Substitutions in a minibinder directed at a HypC/HybG/HupF family chaperone

The surface covered by the binder consisted of a leucine-rich helical stretch of the target, the loop and short helix that follow it, and the nearby N-terminus, with acidic side chains at its edges. The target was a HypC/HybG/HupF family hydrogenase formation chaperone from an Armatimonadota bacterium, and the 84-residue minibinder met it with two helices. All complexes described here were modeled, and the binding outcomes were predicted from them without experimental measurement.

Target sequence: MCLAVPMRVVKIEGVEAEVEQSGTKLRARIDLIDDVHEGDYVLVHAGFVIQKVDQREAVETLQLLEALGLEPTDLIPSVTNPSTTAHQFNGSRDADAMDN

Starting binder sequence: PPFELFYLLHTIRREGDKYRIRYEIFDRKDGRLIFEDELRVPPSKLERILDIIEKFKEFIKTQSEKKVRRQIRIFREILRYLAQ

Computed backbone of the complex, before any changes:
Amino acid sequence: MCLAVPMRVVKIEGVEAEVEQSGTKLRARIDLIDDVHEGDYVLVHAGFVIQKVDQREAVETLQLLEALGLEPTDLIPSVTNPSTTAHQFNGSRDADAMDN
Amino acid sequence: PPFELFYLLHTIRREGDKYRIRYEIFDRKDGRLIFEDELRVPPSKLERILDIIEKFKEFIKTQSEKKVRRQIRIFREILRYLAQ
């Protein structure tokens, strides 16, 4: 559901990282994938780093977003909004997504 | 003047209480259609969606063929996300 907005890892604290792009900051778990380091570009979903992104491709994606006049907050509506994050344990929402 | 390798055309049609936007991207050299998509957009989001389409139309004029395929995929995802 969240678009693949590349975020830069700026700080790692144990199994969590602070990631940032264009002034938007968020925290994410890094224990789903190996070898996440400061300076990496990553994709974040549901509070987890799910993928590393090649730096060159990340820059190209960010250049497109800038050309379109878009900011990360335009494309990540639930990152700082409690309405979707707070309901994560109350049901089988992922099962509905698998059903299509 | 900048060289133009690709161009985008779009049409808008009122359909009930939403708008149907169809867009097509062409290779300028031979006129071949390389991508098309359509989406339904609520009126409250129409202006934003059209602005993004116009900006992408300008952006792809100067993009290399290698980059443009990746950029089109991302553009499609952005439009579909913002139109929901």

Each variant was built on, and compared with, the parent sequence, meaning the best design up to that point. Substitutions always refer to the binder.

(1) The first variant carried p.Lys55Arg in helix 1, where lysine lay against target Leu68. In terms of predicted binding, it was neither a gain nor a loss, and the parent sequence was kept. Arginine rested on the same leucine, probably because both residues offer a hydrocarbon stem beneath a positive tip.

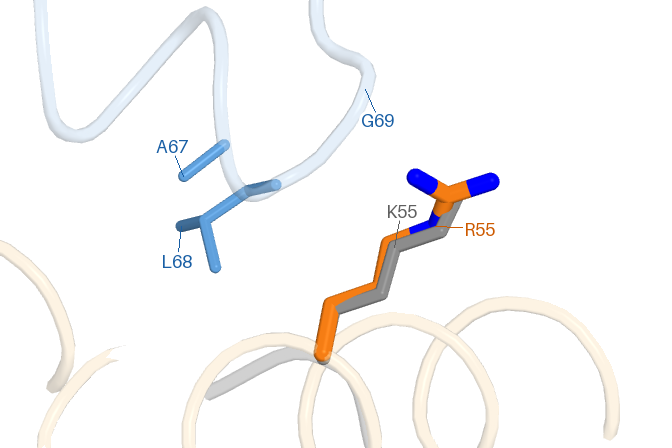
The p.Lys55Arg site near target Ala67, Leu68 and Gly69, with the old side chain in gray, the new one in orange and target residues in blue. Throughout, dashed lines are the polar contacts of just the one model drawn; the text counts only contacts that most of the models share.

(2) The substitution p.Glu77Gln neutralized a helix 2 glutamate that only grazed target Leu3. It seemed to leave predicted affinity intact and was not retained. The binder moved, bringing the glutamine against Leu3 and binder Leu82 against target Leu70, while binder Tyr81 left target Pro77. These exchanges may have offset one another.

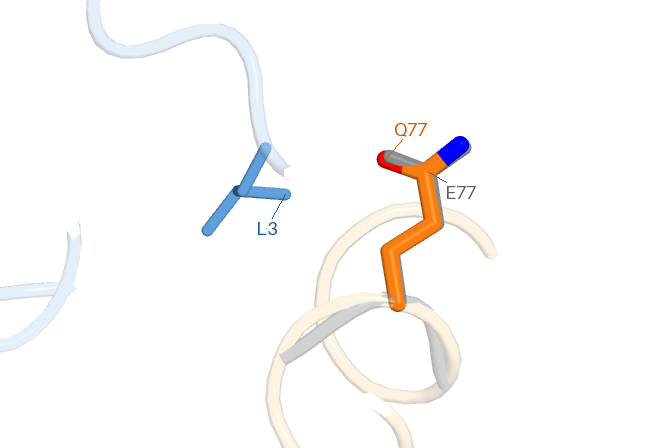
The p.Glu77Gln site beside target Leu3.

(3) With p.Phe59Tyr, a hydroxyl was added to a helix 1 ring that covered target Leu64 and Ala67. The modeled effect on binding was a probable wash, so the parent sequence stood. Tyrosine preserved both contacts. Binder Lys67 and Gln71 gained hydrogen bonds to target Gln63 and the backbone of target Glu60, respectively. The benefit may have been canceled as binder Arg70 approached the like charge of target Arg56 and binder Tyr81 lost target Pro77.

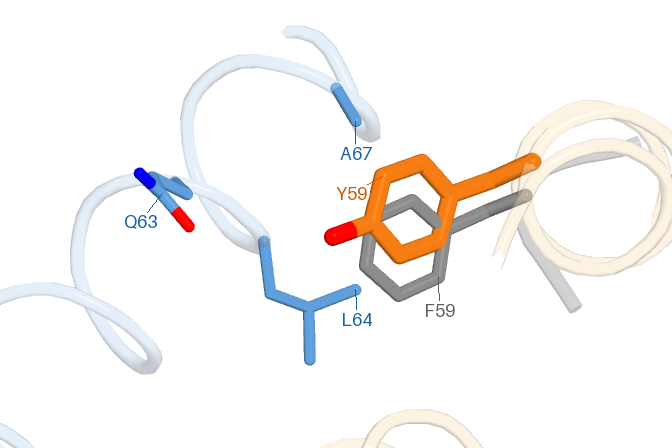
The p.Phe59Tyr site with target Gln63, Leu64 and Ala67.

(4) In p.Arg48His, the residue replaced was a helix 1 arginine that formed a salt bridge with target Asp74. The variant was predicted to bind neither more tightly nor more loosely than the parent sequence and was set aside. Histidine, shorter and mostly uncharged, lost the bridge and merely brushed target Leu70. Either the bridge contributed little, or new contacts, from binder Arg70 to target Glu57 and from binder Leu82 to target Leu70, compensated.

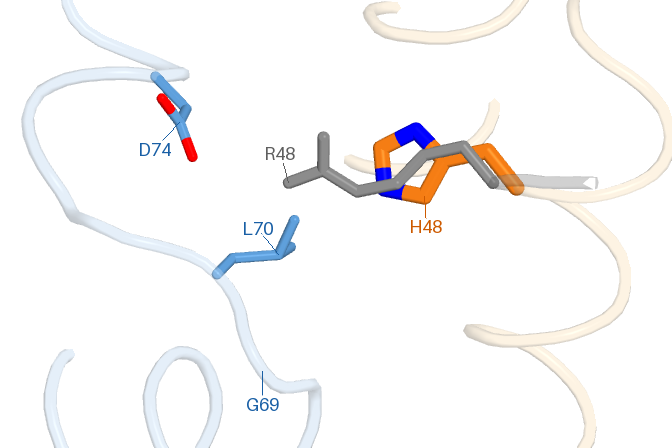
The p.Arg48His site with target Gly69, Leu70 and Asp74.

(5) Near the end of helix 2, p.Leu82Glu replaced a leucine that leaned on target Leu75. For predicted binding, this was a step backward, and it was discarded. Glutamate made only glancing contact with target Leu70 and Leu75. Binder Ile78 lost Leu75 while gaining target Leu64 and Leu68, and the bridge from binder Arg48 to target Asp74 broke. A carboxylate was probably ill suited to a site lined by leucines and close to an aspartate.

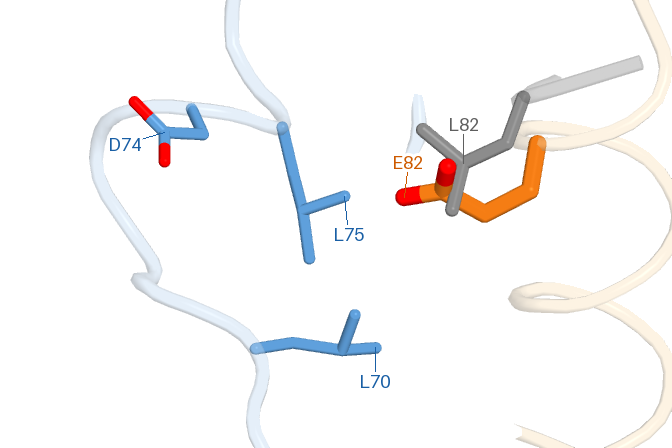
The p.Leu82Glu site with target Leu70, Asp74 and Leu75.

(6) The substitution p.Phe59Leu removed the aromatic ring that lay over target Leu64 and Ala67. Modeled affinity appeared unchanged, as was the parent sequence. The binder settled in a different position, with leucine reaching only Ala67. Together with the tyrosine variant, this suggested that the site accepted various largely nonpolar side chains and that its contact with Leu64 was dispensable.

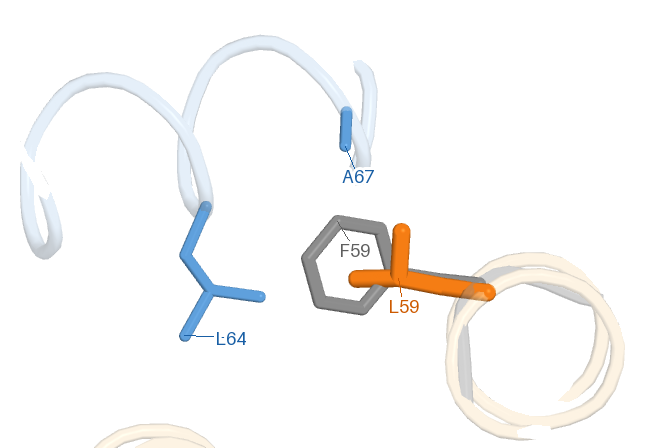
The p.Phe59Leu site with target Leu64 and Ala67, the old binder superimposed on the new pose.

(7) In helix 2, p.Gln71Tyr exchanged a glutamine that touched target Leu64. The prediction was a probable wash, and the substitution was not adopted. Tyrosine kept Leu64 and extended to target Glu60, while binder Leu82 gained target Leu70 and binder Tyr81 lost target Pro77. There was apparently room for a ring with a polar tip, but little to gain from it.

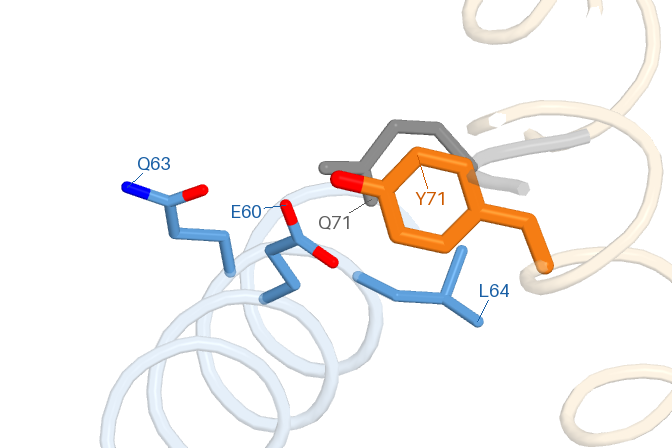
The p.Gln71Tyr site with target Glu60, Gln63 and Leu64.

(8) The substitution p.Ile78Glu altered a helix 2 isoleucine nestled among target Leu3, Leu65, Leu70 and Leu75. It likely made for a looser binder, according to the prediction, and was dropped. The binder shifted, and glutamate retained only Leu65 and Leu75. Placing a charge among these leucines probably carried a cost in lost hydration that their nonpolar side chains could not repay.

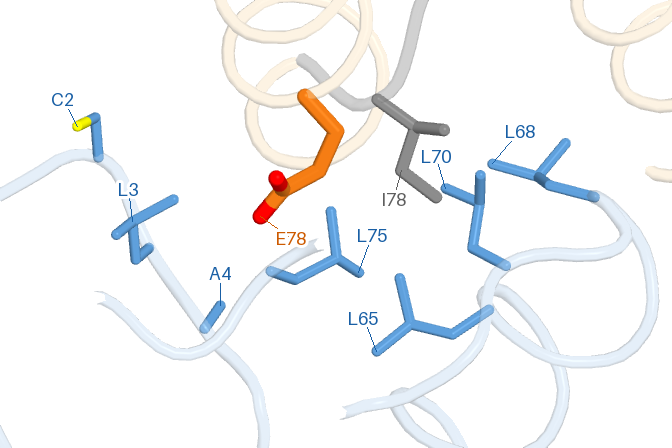
The p.Ile78Glu site with target Leu3, Leu65, Leu70, Leu75 and their neighbors.

(9) With p.Leu82Phe, the leucine resting on target Leu75 became aromatic. Predicted binding neither gained nor lost, and the parent sequence remained. In an altered pose, phenylalanine spanned target Leu70 and Leu75, but binder Ile78 lost Leu75 and binder Tyr81 lost target Pro77. Set beside the glutamate variant, this suggested that nonpolar character mattered more here than exact shape.

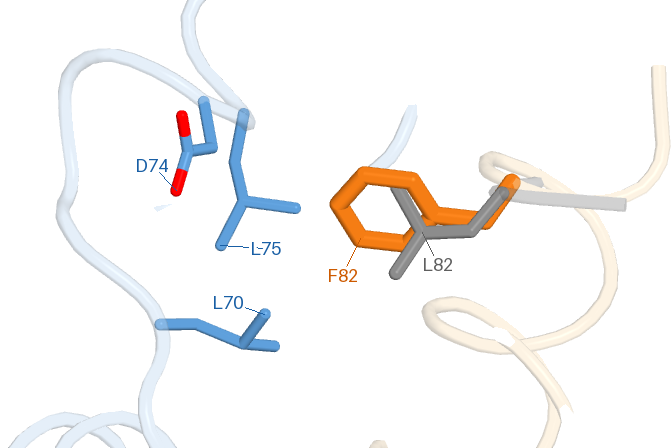
The p.Leu82Phe site with target Leu70, Asp74 and Leu75.

(10) The substitution p.Ile78Val shortened the isoleucine that contacted target Leu3, Leu65, Leu70 and Leu75. It seemed to enhance predicted affinity greatly, and the variant became the parent sequence. Valine itself touched only Leu75, but the binder repositioned, so that its Tyr81 met target Met1 and Cys2 and its Arg70 lay against target Glu57. A slightly smaller residue may have let helix 2 seat better while remaining, unlike glutamate, compatible with the leucines. The gain thus appeared to arise along the helix, beyond the substituted residue.

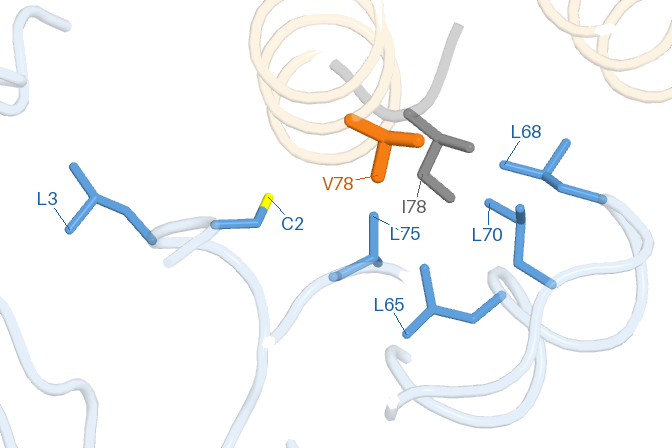
The p.Ile78Val site with target Cys2, Leu3, Leu65, Leu68, Leu70 and Leu75.

(11) On the valine-containing parent sequence, p.Arg73Trp replaced a helix 2 arginine that had no persistent contact with the target. Its modeled effect on binding was a probable improvement, and it was carried forward with p.Ile78Val. Tryptophan lay across target Leu3 and Ala4, and binder Glu77 also reached Ala4. The broad indole ring probably extended the interface by covering nonpolar surface at the target's N-terminus.

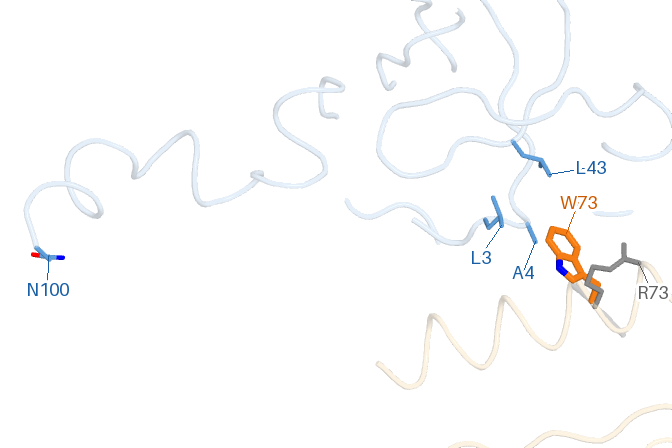
The p.Arg73Trp site with target Leu3, Ala4, Leu43 and Asn100.

(12) The substitution p.Gln71Leu made the residue against target Leu64 fully nonpolar. The variant was predicted to bind more loosely than the parent sequence and was rejected. Leucine maintained that contact, but binder Trp73 left target Leu3 and Ala4, and the salt bridge that the parent sequence had between binder Lys67 and target Glu60 disappeared. Since tyrosine had been tolerated, albeit in the starting design, a polar group may have been useful near Glu60. The local contacts did not explain the more distant loss.

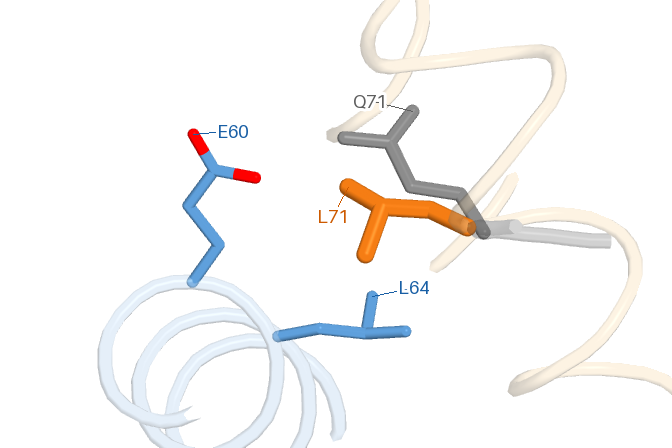
The p.Gln71Leu site with target Glu60 and Leu64.

(13) In helix 1, p.Ile52Trp replaced an isoleucine that now sat against target Leu68 and Leu70. In terms of predicted binding, it was a large step backward and was not kept. The variant could not be placed reliably on the target, so no new contacts could be assigned. One plausible explanation was that the indole was too bulky for the space beside these leucines.

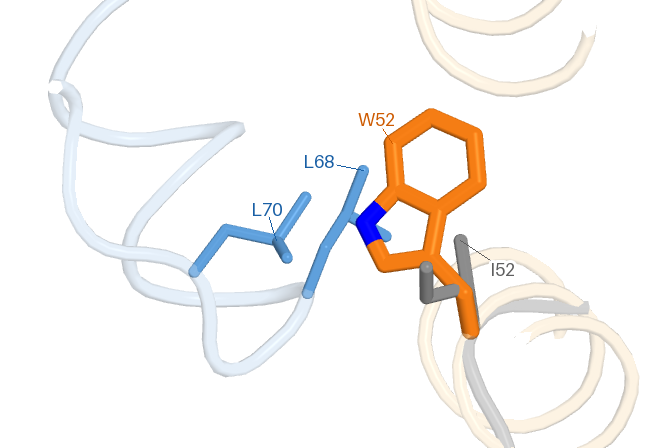
The p.Ile52Trp site with target Leu68 and Leu70, the variant superimposed on the earlier design's pose.

(14) The substitution p.Tyr81Arg changed the helix 2 tyrosine that contacted target Met1, Cys2 and Leu75. It seemed to diminish predicted affinity sharply, and the parent sequence stood. Arginine only skimmed target Leu3 and Leu75. Although binder Val78 gained target Leu70, binder Trp73 lost target Leu3 and Ala4, and binder Ile74 also lost Ala4. A flexible, charged side chain apparently could not replace the ring in holding helix 2 against the target's N-terminus.

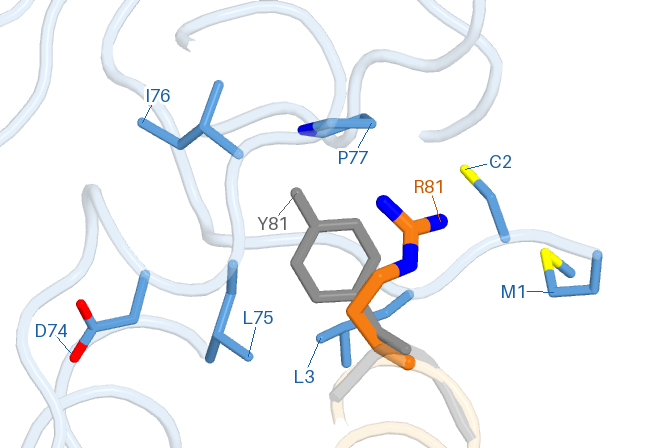
The p.Tyr81Arg site with target Met1, Cys2, Leu3, Leu75 and nearby residues.

(15) With p.Phe56Ile, a branched aliphatic residue took the place of a helix 1 ring that bridged target Leu64 and Leu68. The computed effect on binding was a probable impairment, and the variant was abandoned. Isoleucine reached only Leu68. Binder Phe75 came into contact with both leucines, but binder Ile52 lost Leu68, binder Lys67 lost its salt bridge to target Glu60, and binder Arg70 lost its hydrogen bond to target Thr61. The reach of phenylalanine had probably helped to keep both helices aligned on the target.

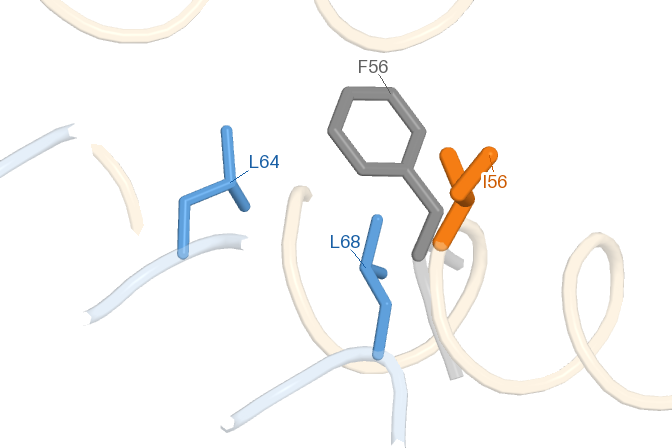
The p.Phe56Ile site with target Leu64 and Leu68.

(16) The substitution p.Lys55Arg was made again on the current parent sequence, in which the lysine still lay against target Leu68. It was predicted to make binding neither tighter nor looser and was not retained. Arginine touched target Gly69 as well as Leu68, but the added contact was presumably too superficial to matter.

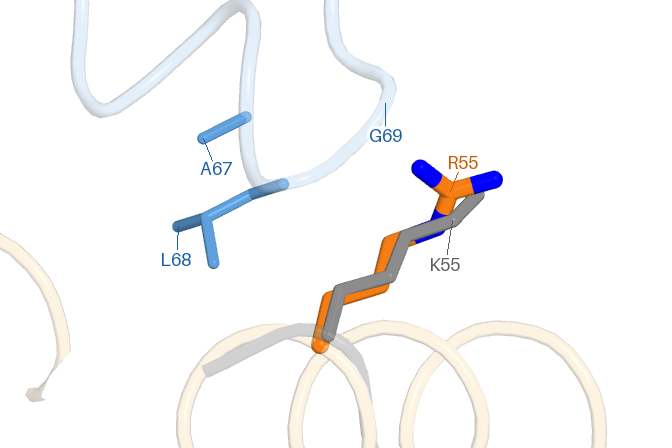
The p.Lys55Arg site in the later parent sequence, with target Ala67, Leu68 and Gly69.

(17) In helix 2, p.Lys67Arg replaced a lysine that both lay along target Glu60 and formed a salt bridge with it. For predicted binding, this was neither a gain nor a loss, and the parent sequence was kept. Arginine preserved the bridge without the accompanying packing, which suggested that either positive side chain could serve.

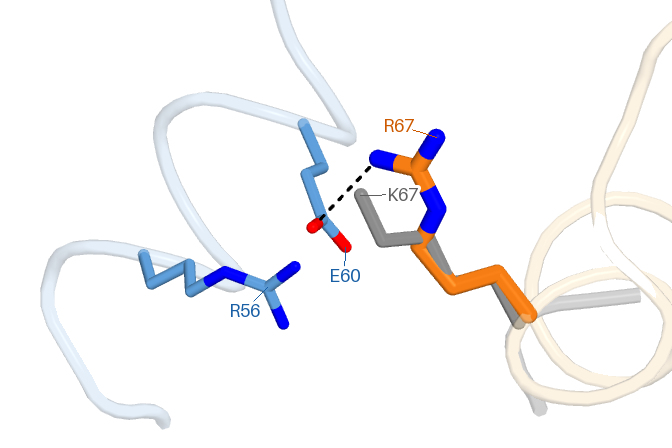
The p.Lys67Arg site with target Arg56 and Glu60.

The best design overall was p.Arg73Trp/p.Ile78Val. It was predicted to bind far better than the starting design, and its interface was modeled with confidence.

Final binder sequence: PPFELFYLLHTIRREGDKYRIRYEIFDRKDGRLIFEDELRVPPSKLERILDIIEKFKEFIKTQSEKKVRRQIWIFREVLRYLAQ

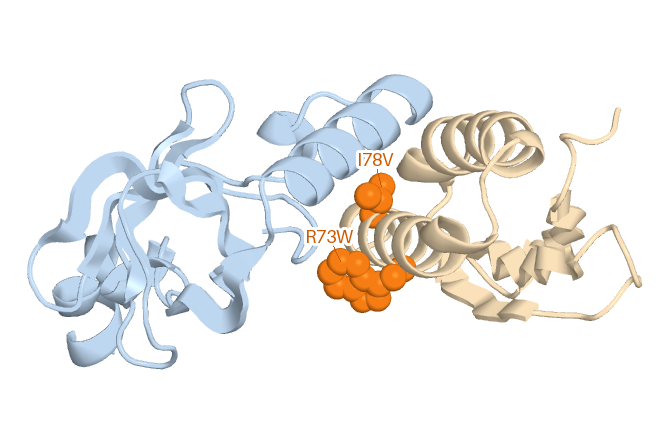
The whole final complex, with the target in pale blue, the binder in pale orange and the side chains that differ from the start as orange spheres.

Taken together, the predictions favored a closely fitted nonpolar interface with a polar rim. On binder helix 1, they favored the compact Ile52 against target Leu68 and Leu70, and the aromatic Phe56 across target Leu64 and Leu68. On binder helix 2, they favored the small, nonpolar Val78 and a leucine or phenylalanine at position 82 by target Leu75, with the rings of Trp73 and Tyr81 covering the target's N-terminus. Binder Ile74 lay against target Ala4, Thr61 and Leu64, and binder Arg70 engaged target Glu57, Glu60 and Thr61, although neither was varied.

Near target Glu60, the models accepted lysine or arginine at binder position 67 and glutamine or, in the starting design, tyrosine at position 71. Binder positions 48, 55, 59 and 77 tolerated the substitutions tried. The changes to avoid, according to the predictions, were above all tryptophan at binder position 52 and arginine at 81, followed by glutamate at 78 or 82, isoleucine at 56 and leucine at 71.